Design review of a minibinder against a DZANK-type domain-containing protein

The target is a DZANK-type domain-containing protein from Lachnoclostridium sp. An131.

Target sequence: MCCKNCGASLGAGAKFCSQCGAPVNAGAETKKYCRNCHSELEPGALFCPECGYRVVEEPEPSNPDSSILEPQNEAKLLGQAEGPFACRMQGTENLSEFGLSLLIYEERLELWKGIREQNPRLIIQMRDISLVQNRKVNALTNGCILLLMKNGEKISLNYTSGSTNLQAENAAALIRSCLG

Starting binder sequence: NRAREIIEALMEEVGLESEEAREIAYEIVDEYDLNEEEAVELFKMMMDFYEDMSPEKLREFLREFAEYLKR

Modelled complex:
Amino acid sequence: MCCKNCGASLGAGAKFCSQCGAPVNAGAETKKYCRNCHSELEPGALFCPECGYRVVEEPEPSNPDSSILEPQNEAKLLGQAEGPFACRMQGTENLSEFGLSLLIYEERLELWKGIREQNPRLIIQMRDISLVQNRKVNALTNGCILLLMKNGEKISLNYTSGSTNLQAENAAALIRSCLG
Amino acid sequence: NRAREIIEALMEEVGLESEEAREIAYEIVDEYDLNEEEAVELFKMMMDFYEDMSPEKLREFLREFAEYLKR
């Protein structure tokens, strides 16, 4: 294929023209669909209007703060668990809210309350996690995803519904696959 | 109220020492008119968090959870 901006030959899968720097497919319409409900999303939407699922396509980076660089896979959402969860940190009241959803990135976890907030309530770095386990809901106890931190602290994501067991098991497995 | 009796029995069975947590539990059961199953759910959630929260935060937290139970 050829660059529409300068006519230079492009390699298969090229994202930018090596001669002029123009983005390949700049004129192509890109349709995005919700990962949860498969509804069509408007460009730049932060959340699906049908189901409220977080839609995150990180902006293409050219951050002026390159001295504080993010890891190479920043902002790629690997999975999520709607919960709802209640976050517990041992010995502190760091989060006192119910209704949190878990977003899983390769480098971090984010806990979000509601679809309209601009920031997560808590960010947990994958590099700080030593171990992840999930205990399913039973008649006597809530379920929880337990995060044992490398500094010895514990963070748990507690849930009450048996219907959340599968989400939590999948989330724990996904987190475990990201631990280094 | 049966829900109040159930949560009282559960708190006595586990030997819950926090009088503040007990009072908050009773307050929430009454305020939201929780049924027996909901009271058990409230008890389980309270036991997960009461040691990590001030009474003010625990009350706020359990009210939010009770609203979820009643939706």

All structures and outcomes here are computed predictions, and none has been confirmed by experiment.

The first design applies K44R/F49M to the starting binder, which serves as the parent. Both residues sit in helix 3, where Lys44 rests against target Leu140 and Thr141, and Phe49 against target Ala86, Cys87, Arg88 and Asn158. The predicted effect is to improve binding, and this design becomes the parent. Arg44 keeps the Leu140 contact and hydrogen bonds to the backbone of target Ala139. Met49 keeps Ala86 and Arg88 and reaches target Asn94, to which its backbone also hydrogen bonds. In the binder's following loop, Glu51 gains a salt bridge with Arg88, while Asp52 and Met53 both engage Asn94. Arginine's reach and methionine's flexibility may suit these target loops, though neither edit can be credited alone.

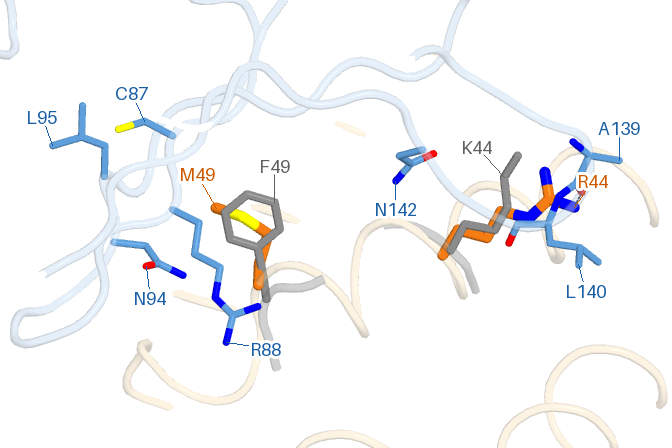
K44R/F49M is shown near target Arg88, Asn94, Ala139 and Leu140, with old side chains in gray, new ones in orange and target residues in blue. These views use one predicted model apiece and draw its polar contacts as dashes; the discussion ignores those that don't recur across predictions.

The next design is E41I/R44T, in helix 3. Glu41 only grazes target Thr160, while Arg44 holds target Ala139 and Leu140. Affinity is estimated to be far lower than the parent's, and the edits are dropped. The binder cannot be placed reliably, so new contacts are unknown. Threonine is probably too short to replace arginine, and two beta-branched residues may also weaken the helix.

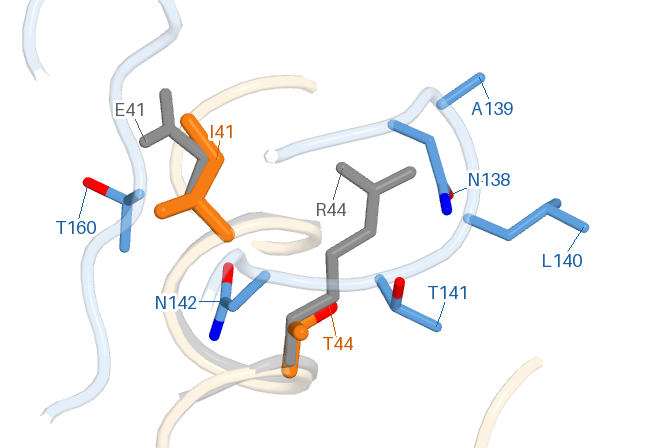
R44T/E41I is overlaid on the parent's pose near target Ala139, Leu140 and Thr160.

R44L/Y68D changes that same arginine along with Tyr68, which lies in helix 4 against target Pro84 and Phe98. Predicted affinity falls sharply, and the parent stays. No dependable complex emerges. Leucine has no side-chain hydrogen bond donor, and aspartate puts a charge where a ring met two nonpolar residues, so either could be responsible.

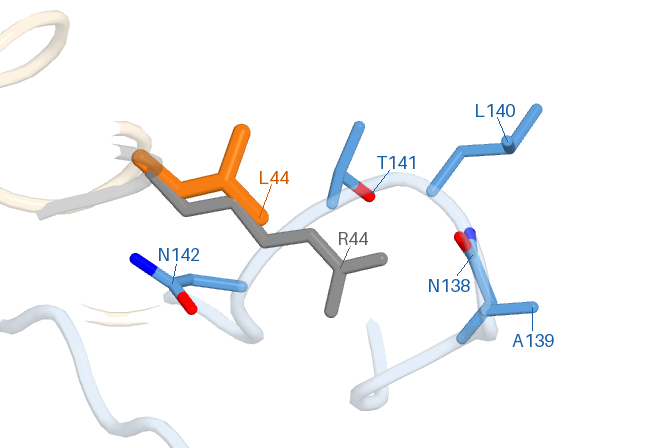
R44L is overlaid on the parent's pose beside target residues Asn138 to Asn142.

E51M/F61A alters the loop's Glu51, paired with target Arg88, and helix 4's Phe61, which contacts target Ala86, Ser96, Glu97 and Phe98. Compared with the parent, it is predicted to reduce affinity greatly and is set aside. Met51 finds no lasting partner, and Ala61 only brushes target Leu95 and Phe98. Binder Met49 also loses Ala86 and Asn94, and fresh contacts with target Leu140 and Thr160 do not compensate. Removing the large ring plausibly hollows out the interface, although the salt bridge disappears at the same time.

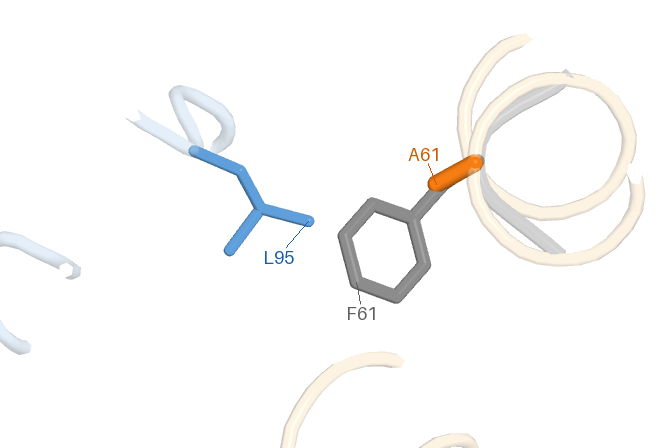
F61A is shown near target Leu95, with the parent overlaid on the new pose.

F61R/E64N edits that phenylalanine and Glu64, one turn along, which hydrogen bonds to the backbone of target Phe98 and forms a salt bridge with target Lys113. The pair likely disfavors complex formation strongly and is not kept. The binder shifts, with Arg61 touching target Leu95 and bonding to its backbone, while Asn64 makes no stable contact. Binder Met45 and Met49 lose target Ala86, and Arg44 loses its Ala139 bond. Arginine seems a poor substitute for the ring, and asparagine lacks the charge to pair with Lys113.

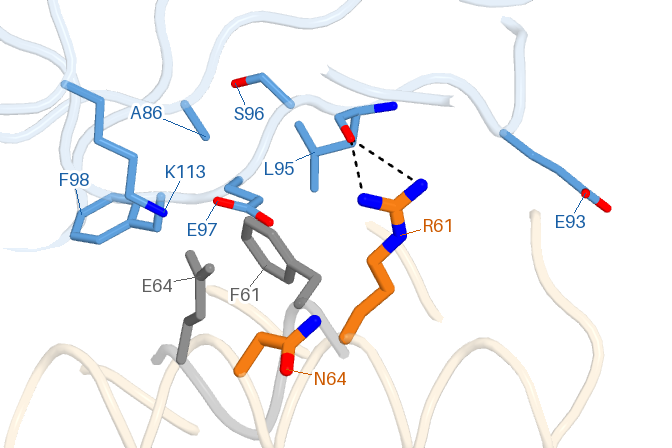
F61R/E64N is shown with target Ala86, Leu95, Phe98 and Lys113.

D48A/D52V replaces two aspartates. Asp48, in helix 3, hydrogen bonds to target Asn142 and Asn158 and, through its backbone, to target Arg88. Asp52, in the loop, has a salt bridge with Arg88 and a backbone bond with target Asn94. The modelled effect is to reduce binding, so the parent is unchanged. Ala48 keeps the backbone bond but merely rests against the two asparagines, and Val52 leans on Arg88 with no charge to offer. This polar patch appears to prefer hydrogen bonds and charge pairing to simple packing.

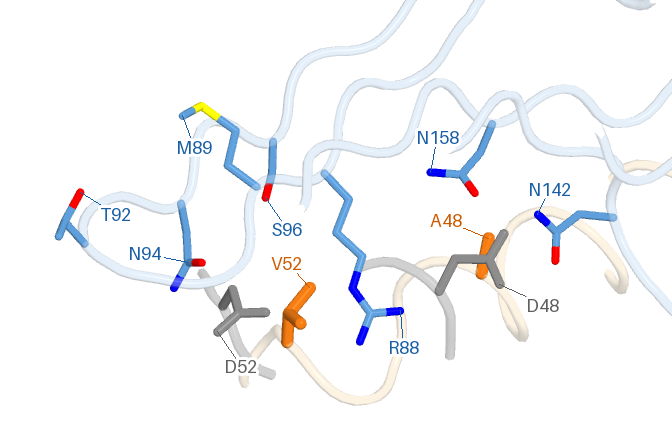
D48A/D52V is shown with target Arg88, Asn94, Asn142 and Asn158.

R44K/M47I exchanges the arginine at target Ala139 and Leu140 for lysine, and edits Met47, a helix 3 residue with no consistent target contact. Affinity is estimated to be lower than the parent's, and neither edit is retained. Lys44 moves to target Thr141 and Asn142, giving up the Ala139 bond, while Ile47 stays out of contact. Positive charge alone may not be enough at position 44, though isoleucine could also affect the helix.

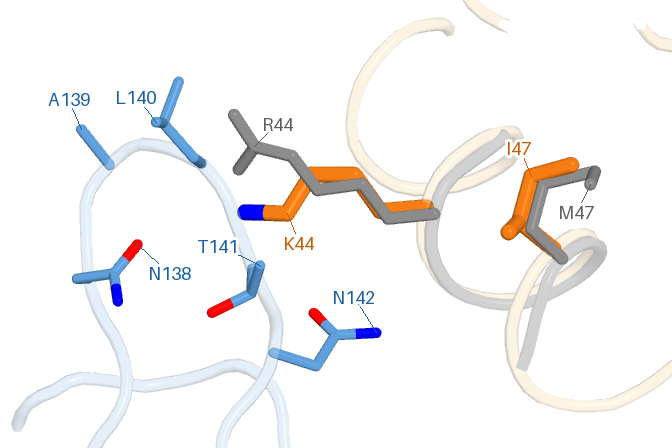
R44K/M47I is shown near target Ala139, Leu140, Thr141 and Asn142.

In M45S/E51F, the old residues are helix 3's Met45, lying against target Ala86 and Phe98, and Glu51, the partner of target Arg88. Computed affinity decreases steeply, and the design is dropped. Its placement is too uncertain to assign contacts. Serine would supply little of methionine's nonpolar surface, and phenylalanine cannot form the salt bridge.

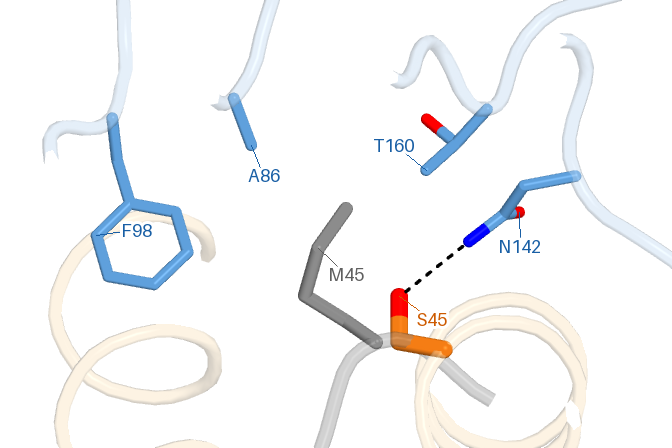
M45S is shown with target Ala86, Phe98, Asn142 and Thr160.

M49Y/F65W enlarges Met49, which meets target Ala86, Arg88 and Asn94, and helix 4's Phe65, which meets target Phe98 and Thr160. It is predicted to reduce affinity by a wide margin, leaving the parent in place. The model settles on no clear binding mode. Crowding is possible, but smaller replacements at position 65 would be needed to judge whether bulk is the issue.

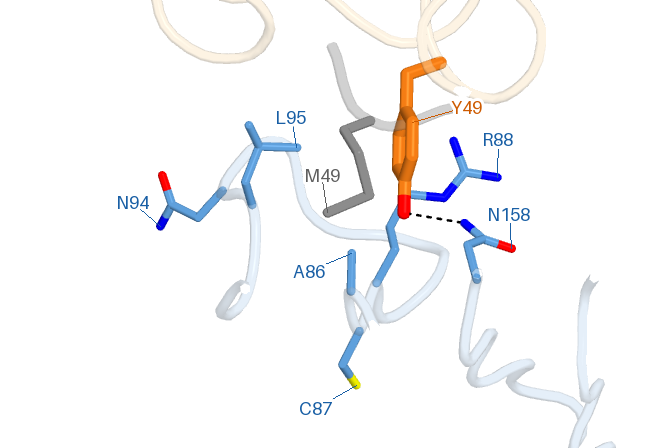
M49Y is shown with target Ala86, Arg88, Asn94 and Asn158.

F65Y/Y68P edits both helix 4 rings that share target Phe98, with Phe65 also touching target Thr160 and Tyr68 touching target Pro84. It likely disfavors complex formation heavily and is discarded. There is no trustworthy pose to inspect. Proline removes a ring and tends to break helices, which could mask any effect of the added hydroxyl at 65.

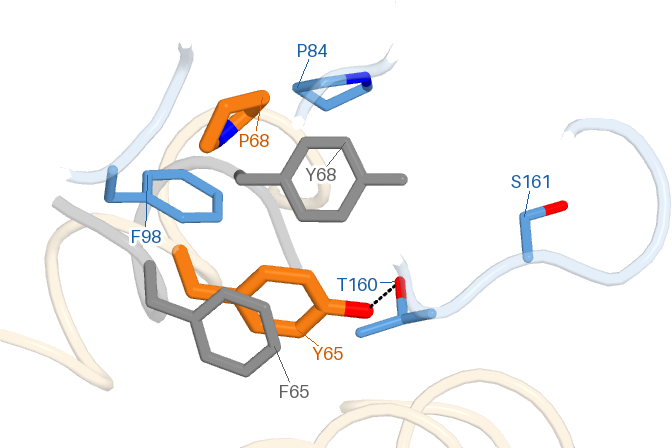
F65Y/Y68P is shown with target Pro84, Phe98 and Thr160.

E41L/K57N changes Glu41, in marginal contact with target Thr160, and helix 4's Lys57, which lies against target Glu93 and Ser96. The predicted result is improved binding, and this design becomes the parent. Leu41 still just skims Thr160, Asn57 keeps only Ser96, and binder Asp52 loses its backbone bond with target Asn94. These contacts do not explain the gain. Leucine's preference for helices or the removal of two charges at the rim might contribute.

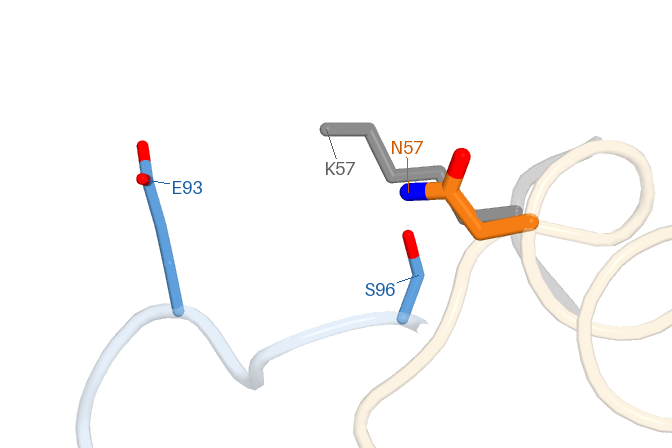
K57N is shown with target Glu93 and Ser96.

R44K/M49F restores two starting residues in this parent, where Arg44 holds target Ala139 and Leu140, and Met49 touches target Ala86 and Arg88. Affinity is estimated to be much lower, so arginine and methionine remain. Lys44 bonds to the backbone of target Asn138 and contacts Leu140 through Asn142, while Phe49 adds target Cys87. However, binder Glu51 loses Arg88 and Asn57 loses target Ser96. The result agrees with the first design and suggests that extra local contacts can come at the expense of the fit elsewhere.

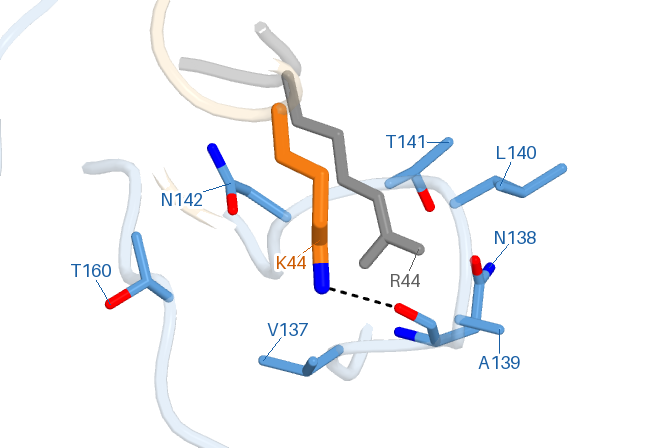
R44K is shown with target Asn138, Ala139, Leu140 and Asn142.

M45F/N57D replaces Met45, here touching target Phe98, and Asn57, touching target Ser96. Predicted affinity drops markedly, and the edits go no further. The binder's position is left unresolved. A rigid ring may not fit where methionine does, and aspartate could be repelled by nearby target Glu93.

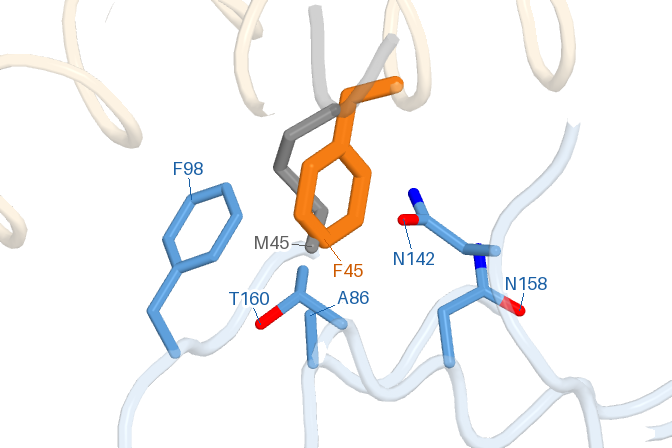
M45F is shown with target Ala86, Phe98 and Thr160.

L41K/M47Y changes Leu41, at the edge of target Thr160, and Met47, which has no regular target partner. Relative to the parent, it is predicted to reduce affinity and is not carried forward. Neither new side chain holds a target contact, and binder Asp52 even regains its bond with target Asn94. The contacts offer little explanation, so an effect on helix 3 itself is possible.

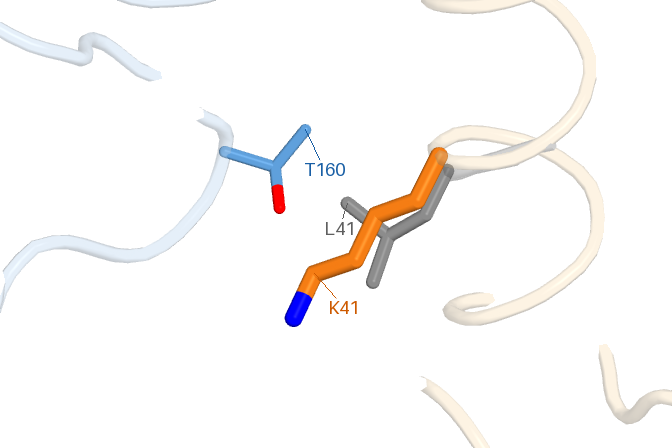
L41K is shown beside target Thr160.

F65R/Y68H returns to the two rings around target Phe98, which also contact target Thr160 and Pro84, respectively. It likely disfavors complex formation severely, and the parent stands. No arrangement of the complex is convincing. A charged arginine and a smaller, more polar histidine probably cover this largely nonpolar surface poorly.

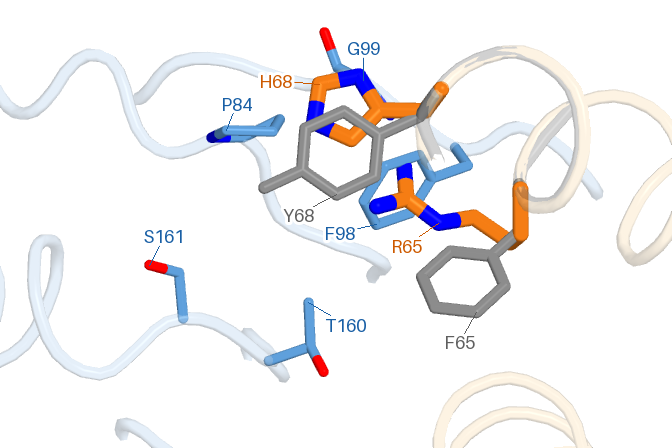
F65R/Y68H is overlaid on the parent's pose with target Pro84, Phe98 and Thr160.

E5D/E60Q edits Glu5 in helix 1 and Glu60 in helix 4, neither of which keeps contact with the target. Its computed effect is to improve binding, making it the new parent. The new residues also stay off the target. Elsewhere, binder Arg44 adds a hydrogen bond to the backbone of target Leu140 and Asp52 recovers target Asn94, while Glu51 loses its salt bridge and Asp48 packs less against target Asn142. Any benefit appears indirect, and its cause is unclear.

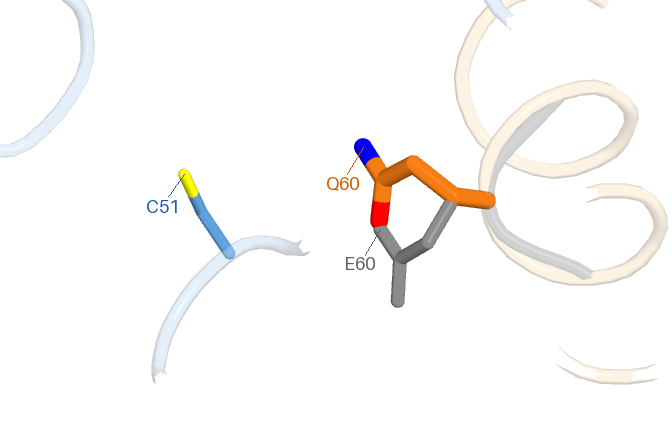
E60Q is shown with target Cys51, with the parent overlaid on the new pose.

R44Q/F65M replaces Arg44, now bonded to the backbones of target Ala139 and Leu140, and Phe65, against target Phe98 and Thr160. Affinity is estimated to be far below the parent's, and the design is dropped. The prediction gives no firm placement. Glutamine is shorter than arginine and uncharged, while methionine lacks a ring. With both larger and smaller residues at 65 appearing in weaker designs, phenylalanine's particular shape may matter.

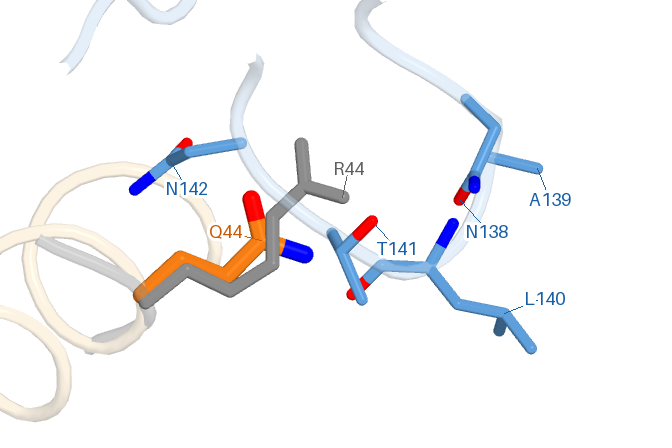
R44Q is overlaid on the parent's pose beside target Ala139, Leu140 and Asn142.

R44Q/M53V pairs the same arginine edit with a change at the loop's Met53, which rests on target Asn94 and Ser96. Modelled affinity decreases greatly, and the parent is retained. Again the complex is poorly defined. The shared glutamine is a reasonable suspect, but valine may also be too short to reach methionine's partners.

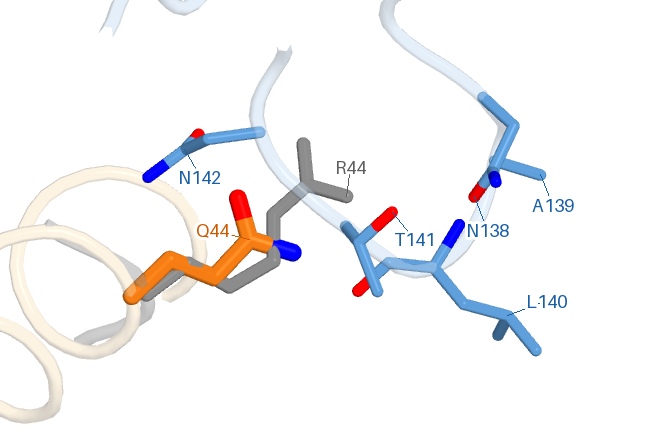
R44Q is overlaid on the parent's pose with target residues Asn138 to Asn142.

The best design overall is the parent produced by E5D/E60Q, carrying E5D/E41L/K44R/F49M/K57N/E60Q. It is predicted to bind far better than the starting binder, with a confidently modelled interface.

Final binder sequence: NRARDIIEALMEEVGLESEEAREIAYEIVDEYDLNEEEAVLLFRMMMDMYEDMSPENLRQFLREFAEYLKR

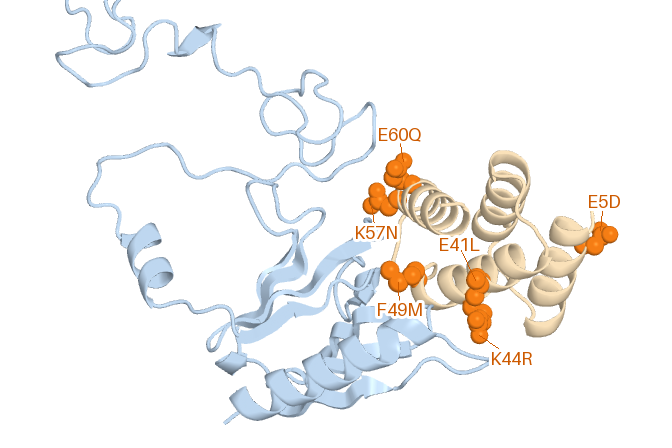
The whole final complex shows the target in pale blue and the binder in pale orange, with side chains that differ from the start as orange spheres.

The predictions favor a nonpolar core on the binder, with Phe61, Phe65 and Tyr68 gathered around target Phe98 and extending to Ala86, Thr160 and Pro84. They favor flexible methionines beside it, with Met45 on target Ala86, Met49 on Ala86, Arg88 and Asn94, and Met53 on Asn94 and Ser96.

Around that core, they favor specific polar partners. Binder Arg44 bonds to the backbone of target Ala139 and Leu140, Asp48 bonds to target Asn142 and Asn158, and Asp52 and Glu64 pair with target Arg88 and Lys113, respectively. Binder Asn57 and the backbone of Ser54 both hydrogen bond to target Glu93. The Glu51 salt bridge appears dispensable, since the best design lacks it.

Because every design changes two residues, individual preferences remain inferences. The predictions argue against replacing Arg44, altering the three helix 4 rings, putting aromatics at 45 or 49, or stripping the acids from 48, 52 and 64. They leave the most room at peripheral binder positions such as 5, 41, 57 and 60, though the choice of side chain still seems to matter there.